Target, a universal stress protein from Nitrososphaera sp.: MTFRKILVPYDGSKPSEAALKHAVSLLKLVKSGKLVLLNIVQEIPIPPMMFESRMRSTKTGEETSVAAVWKELHQDLKSAAQKMLSEKKPDLEAAGVEVKMRVEVGYPSDRILAIADEEDVDLIVIGNVGLSGFSKLRAIGSVSRTVSEKAKCPVLIVH

Starting binder, a 94-residue miniprotein: QTFNEIFDELRDLVNDALKAAKGKTKEEIREQFKDAREELDDLLDDQEEAFGDDDDDDDDDDDDENIDIIKKIRKVFKLILKFVEEDLKEKLNQ

The site combined a hydrophobic stretch of the target, from Ile44 to Met50, with a helical face bearing Leu73, Leu77 and the acidic Glu72 and Asp76. The binder met it with its first and third helices. All structures and effects on binding described here were computed, not measured. Each mutant was compared with the parent sequence, meaning the best design up to that point.

## Mutant 1: I80K

Ile80, in the binder's third helix, lay against target Ile46 and Met50. The I80K complex was predicted to hold together more tightly than the starting one, and the mutant became the parent sequence. Lys80 kept Met50 and hydrogen-bonded to the target backbone at Pro45, although binder Leu79 lost target Met55. The longer side chain probably helped by reaching further along the loop.

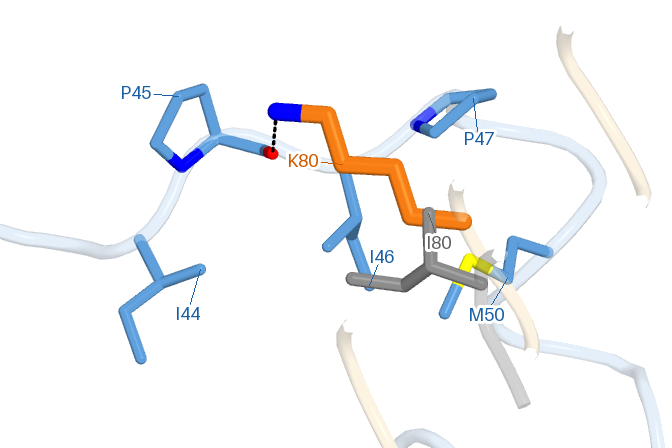
I80K beside target Pro45, Ile46 and Met50, with the old side chain gray, the new one orange and target residues blue. Throughout, dashed lines are the polar contacts of just the one model drawn; the text counts only contacts that most of the models share.

## Mutant 2: T2W/L79V

Binder Thr2 rested on target Gly12 and Ser13, and Leu79 on Met50. The predicted effect of T2W/L79V was weaker binding, so the parent stayed. Trp2 found no lasting partner, while Val79 touched target Met50, Met55 and Val66. Binder Glu65 lost its salt bridge to target Lys83, which may have contributed.

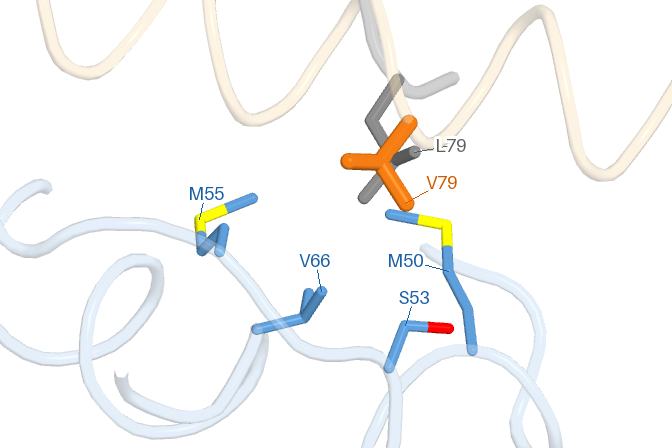
L79V with target Met50, Met55 and Val66.

## Mutant 3: V76P

Val76, in the third helix, only grazed target Ile46, Met50, Met55 and Val69. V76P was predicted to weaken the interaction greatly and was dropped. No reliable bound arrangement emerged. Proline cannot donate a backbone hydrogen bond, and it probably distorted the helix carrying most of the interface.

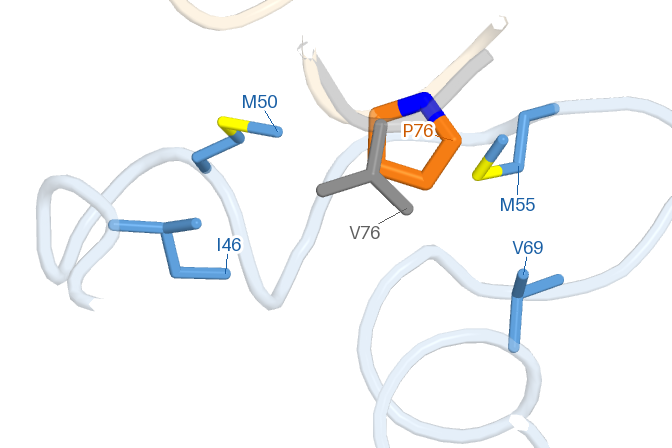
V76P, laid onto the parent's pose, near target Ile46, Met50, Met55 and Val69.

## Mutant 4: D68E/I69V

Binder Asp68 brushed target Thr58 and Lys59, while Ile69 sat against Asp76 and Leu77. D68E/I69V impaired predicted binding and was not kept. Glu68 hydrogen-bonded to target Thr58 and leaned on Lys59, and binder Arg11 bonded to target Gln42. The smaller Val69, however, no longer reached Leu77, a loss that may have outweighed the polar gains.

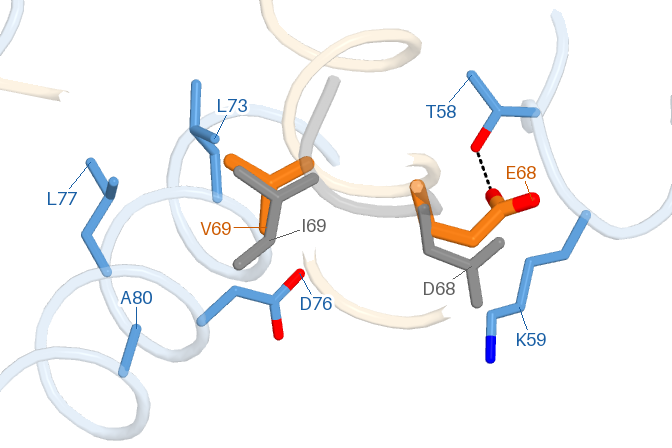
D68E/I69V with target Thr58, Lys59, Asp76 and Leu77.

## Mutant 5: E5A/F83L

Binder Glu5 lightly touched target Ser13, and Phe83 covered Met49, Met50 and Ser53. For E5A/F83L, the computed verdict was strongly unfavorable, and the parent stood. Ala5 had no persistent contact, and Leu83 retained only Met50. Methionine packs well against aromatic faces, so the missing ring was the likelier cause, though it was not tested alone.

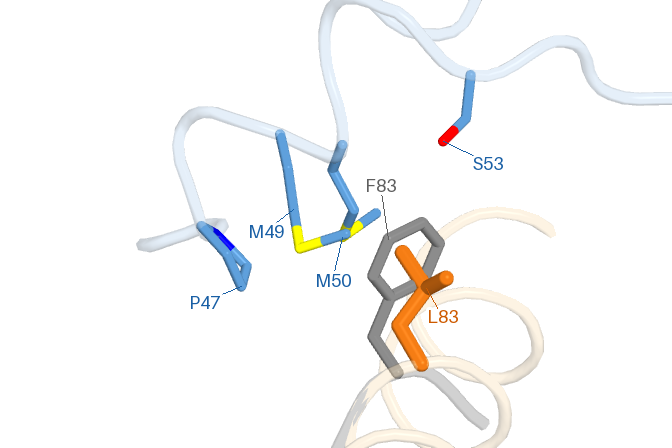
F83L with target Met49, Met50 and Ser53.

## Mutant 6: T2Y/I73F

Binder Thr2 contacted target Gly12 and Ser13, and Ile73 met target Leu73. The T2Y/I73F mutant was predicted to bind about as tightly as the parent, which was retained. Tyr2 made no stable contact, whereas Phe73 spread across target Ile44, Leu73 and Leu77. Binder Phe7 traded Leu77 for Gln42 and Pro45, and binder Asp8 hydrogen-bonded to Gln42. Gains and losses may have cancelled.

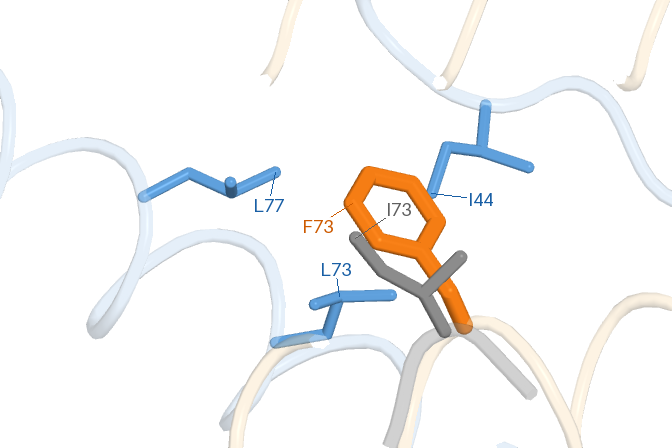
I73F with target Ile44, Leu73 and Leu77.

## Mutant 7: K72T/V76Y

Binder Lys72 formed salt bridges with target Glu72 and Asp76 and lay along Val69 and Leu73; Val76 skimmed the hydrophobic patch around Ile46. The predicted effect of K72T/V76Y was much weaker binding, and it was discarded. The mutant had no dependable pose. Threonine could not maintain the salt bridges, and tyrosine may have been too bulky; either could have been responsible.

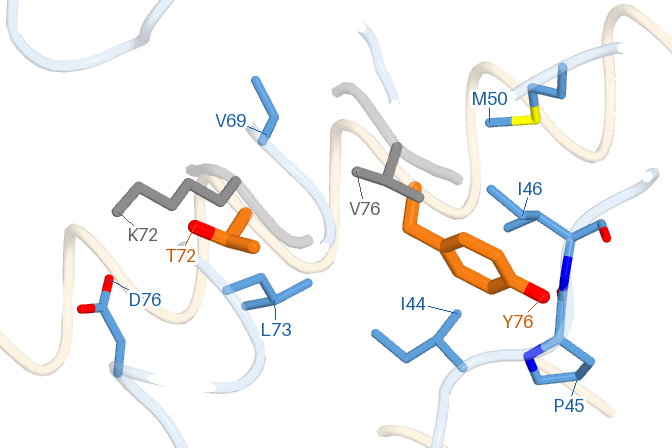
K72T/V76Y, laid onto the parent's pose, near target Ile46, Met50, Leu73 and Asp76.

## Mutant 8: I69W/F77L

In the third helix, Ile69 contacted target Asp76 and Leu77, and Phe77 rested on Ile44. I69W/F77L severely weakened the modelled interaction and was set aside. The binder could not be placed with confidence. Tryptophan may have crowded the target helix, or leucine may have covered Ile44 poorly.

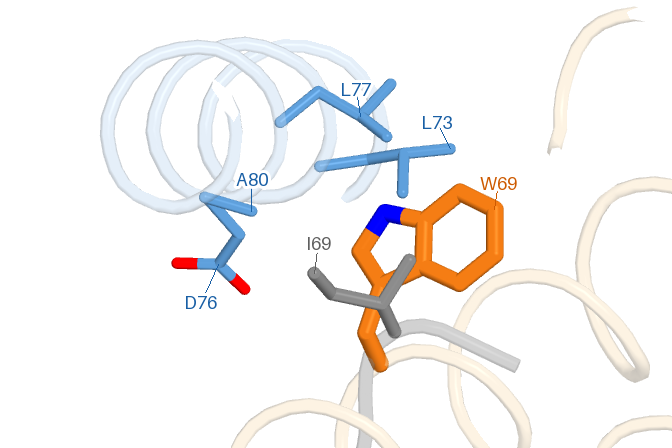
I69W, laid onto the parent's pose, near target Leu73, Asp76 and Leu77.

## Mutant 9: K72D

Binder Lys72 paired with target Glu72 and Asp76, but also lay near the like-charged Lys59. K72D sharply impaired predicted binding, leaving the parent in place. No convincing complex was obtained. Aspartate would set a negative charge against the acidic pair and remove lysine's long hydrocarbon stem. Those partners apparently mattered more than any repulsion from Lys59.

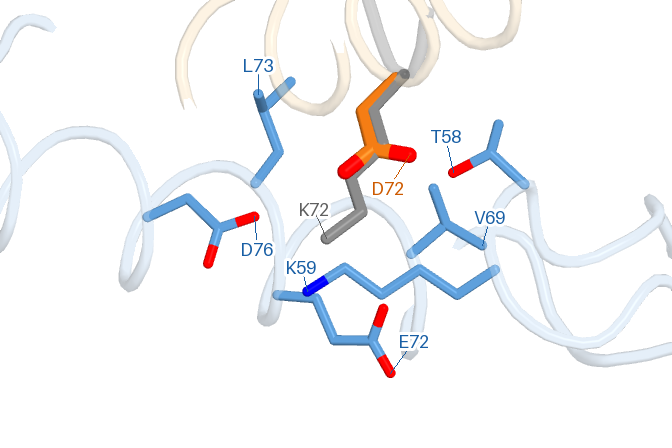
K72D, laid onto the parent's pose, near target Lys59, Glu72 and Asp76.

## Mutant 10: K71E

Binder Lys71 leaned on target Thr58. The computed verdict on K71E was essentially neutral, and it was not adopted. Glu71 only brushed Thr58, which binder Lys72 now contacted. Charge reversal was probably tolerated here because Lys71, unlike its neighbor, had no salt bridge to the target.

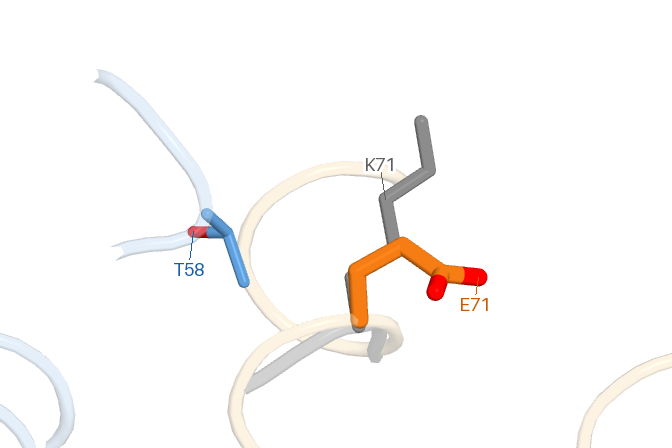
K71E beside target Thr58.

## Mutant 11: N4E/F83L

Asn4, in the first helix, lightly touched target Asp11, Ile40 and Gln42, while Phe83 covered Met49, Met50 and Ser53. The N4E/F83L mutant was predicted to bind far less tightly and was rejected. Its position on the target was uncertain. Suspicion again fell on the lost ring, although Glu4 could also have been repelled by Asp11.

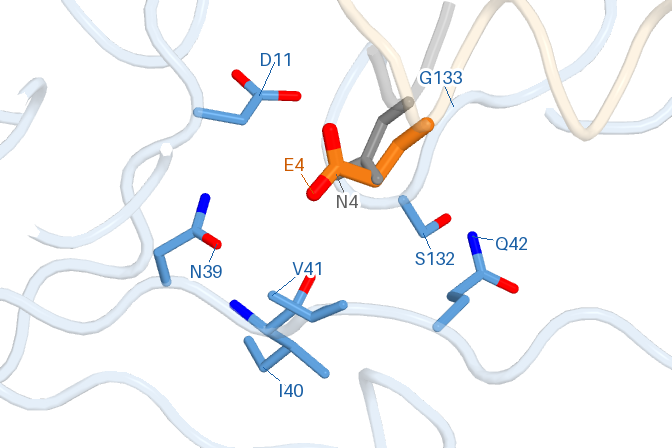
N4E with target Asp11, Ile40 and Gln42.

## Mutant 12: K82Q

Binder Lys82 had no consistent contact with the target. The expected effect of K82Q was little change in binding, and the parent was kept. Gln82 was equally unengaged, though binder Lys72 gained contact with target Thr58 and Lys59. Position 82 seemed to lie outside the interface.

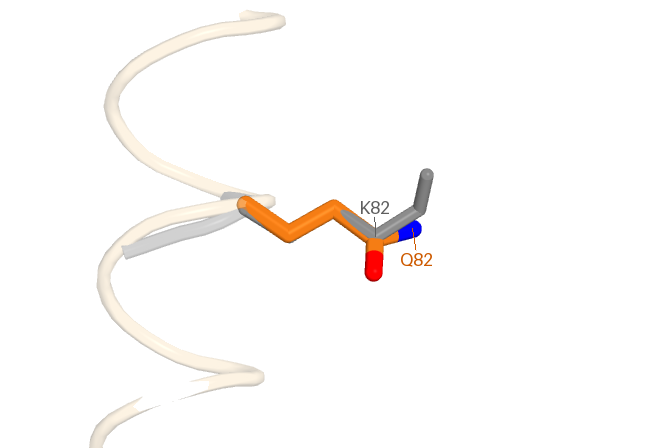
K82Q, with no target residue close enough to be drawn.

## Mutant 13: N4V/L79H

Binder Asn4 sat loosely by target Asp11, Ile40 and Gln42, and Leu79 lay on Met50. N4V/L79H weakened the predicted interaction and was not carried forward. Val4 merely grazed Asp11, while His79 contacted target Met50, Met55 and Val66 and hydrogen-bonded to Ser53. The added contacts did not explain the decline; burying a polar ring or losing the asparagine amide may have been costly.

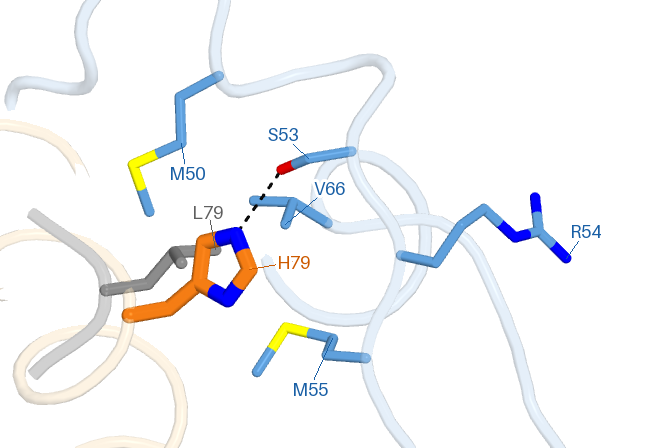
L79H with target Met50, Ser53, Met55 and Val66.

## Mutant 14: I69L/L79A

Binder Ile69 touched target Asp76 and Leu77, and Leu79 touched Met50. I69L/L79A impaired modelled binding, so the parent remained. Leu69 preserved the same partners, and binder Val76 gained target Ile44, but Ala79 scarcely reached Met50, Met55 or Val66. Poorer coverage of that hydrophobic patch was a plausible cause.

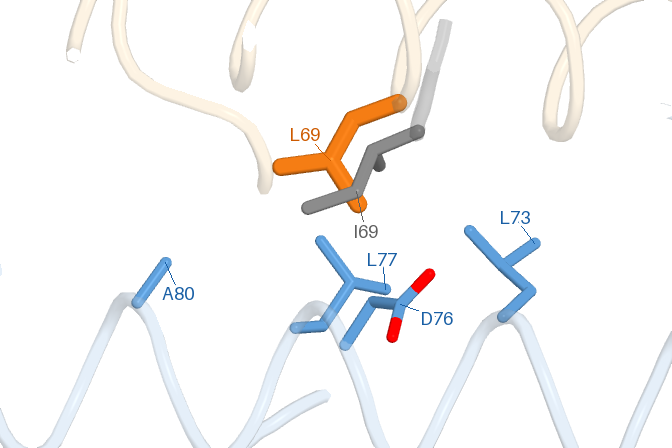
I69L with target Asp76 and Leu77.

## Mutant 15: F7L/V76L

Phe7, in the first helix, lay on target Ile44 and Leu77, while Val76 was only in glancing contact with Ile46, Met50, Met55 and Val69. The computed verdict on F7L/V76L was favorable, and it became the parent sequence. Leu7 kept only Ile44, but Leu76 settled against Ile44, Ile46 and Met50, and binder Leu79 regained Met55. Leucine probably filled space that valine had left open, and it also suits a helix better, though neither mutation was isolated.

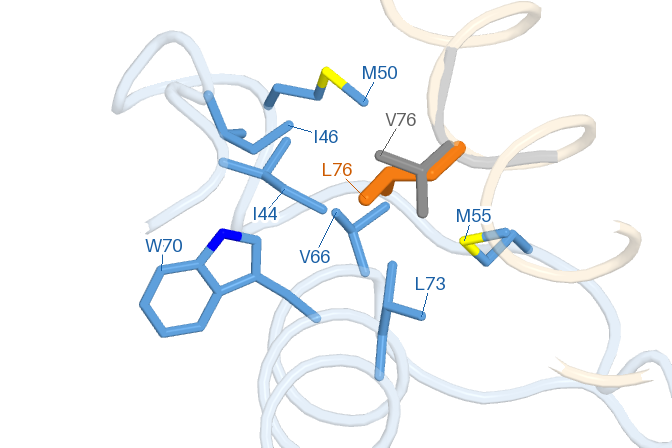
V76L with target Ile44, Ile46 and Met50.

## Mutant 16: F83Y

In this parent, binder Phe83 lay against target Pro47, Met49 and Met50. The F83Y mutant was predicted to bind about equally well and was not adopted. Tyr83 kept both methionines and hydrogen-bonded to Ser53 but left Pro47. Nearby, binder Lys75 and Leu76 took over target Met55 from Leu79, and Leu76 exchanged Ile44 for Val69. The ring seemed to be what counted, with the hydroxyl adding no net benefit.

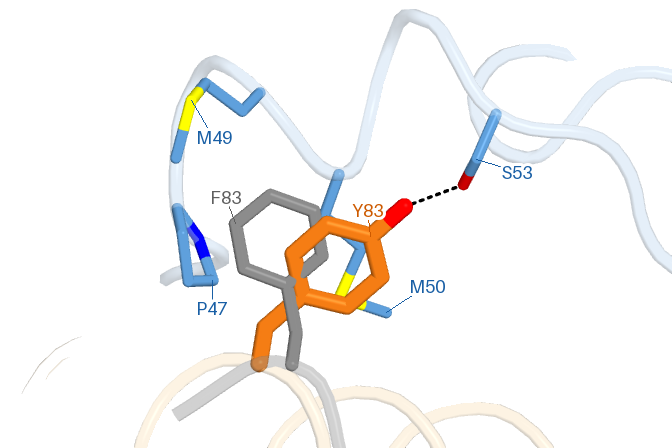
F83Y with target Pro47, Met49, Met50 and Ser53.

## Mutant 17: N4L/F83L

Binder Asn4 now hydrogen-bonded to the target backbone at Ile40 and contacted Gln42; Phe83 covered Pro47, Met49 and Met50. The predicted effect of N4L/F83L was much weaker binding, and it was dropped. No trustworthy pose was found. Leu4 could not supply the side-chain hydrogen bond, but F83L had accompanied a large loss with each of its partner mutations, which pointed again to the ring.

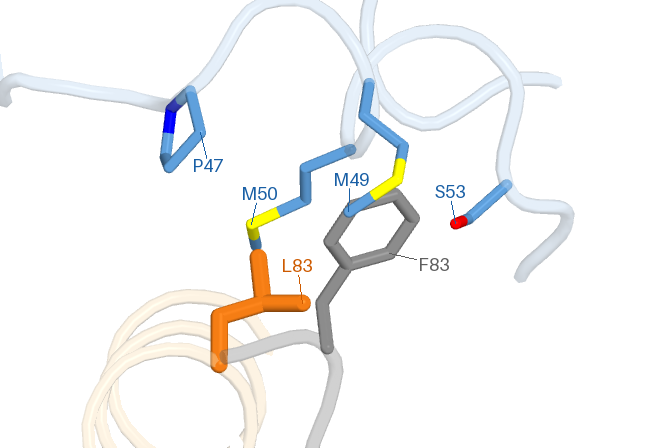
F83L with target Pro47, Met49 and Met50.

## Mutant 18: F3Y/K80W

Binder Phe3 rested on target Leu77, while Lys80 bonded to the Pro45 backbone and lay along Pro47 and Met50. F3Y/K80W strengthened the predicted interaction and became the parent sequence. Tyr3 kept Leu77, and Trp80 spanned Pro45, Ile46, Pro47 and Met50. Binder Asn4 gained a hydrogen bond to the target backbone at Gln42, while Leu76 lost Met50. Broad packing of the indole on the prolines plausibly more than replaced lysine's hydrogen bond, although F3Y may have contributed.

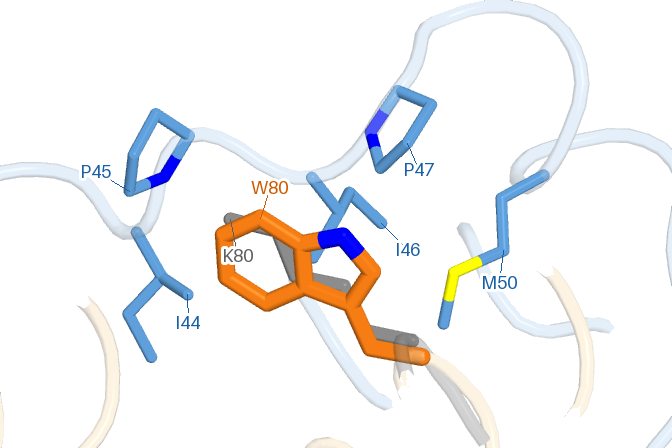
K80W with target Pro45, Ile46, Pro47 and Met50.

## The resulting design

Mutant 18 was the best design overall: QTYNEILDELRDLVNDALKAAKGKTKEEIREQFKDAREELDDLLDDQEEAFGDDDDDDDDDDDDENIDIIKKIRKLFKLWLKFVEEDLKEKLNQ

It differed from the start by F3Y/F7L/V76L/I80W and was predicted to bind far better, with a confidently modelled interface.

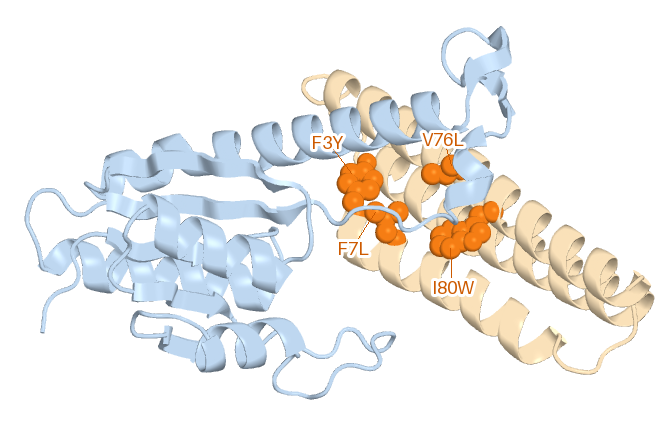
The final complex, with the target pale blue, the binder pale orange and side chains that differ from the start as orange spheres.

## What the target wanted

The predictions favored hydrophobic coverage of the target from Ile44 to Met55 by the binder's third helix: leucine at 76 and 79, phenylalanine at 77, an aromatic ring at 83, and a far-reaching side chain at 80, where the best design had tryptophan. They also favored lysine at binder position 72, facing target Glu72 and Asp76, and keeping Ile69 against the target helix. In the first helix, the best design placed Tyr3 on target Leu77, Leu7 on Ile44, and Asn4 within hydrogen-bonding reach of the backbone at Ile40 and Gln42. Binder positions 71 and 82 tolerated the polar replacements tried.

The clearest things to avoid were proline at 76 and aspartate at 72. Leucine at 83, smaller or polar residues at 79, and the bulky Trp69 and Tyr76 also looked unfavorable, but were seen only alongside other mutations. Extra contacts alone did not guarantee better predicted binding.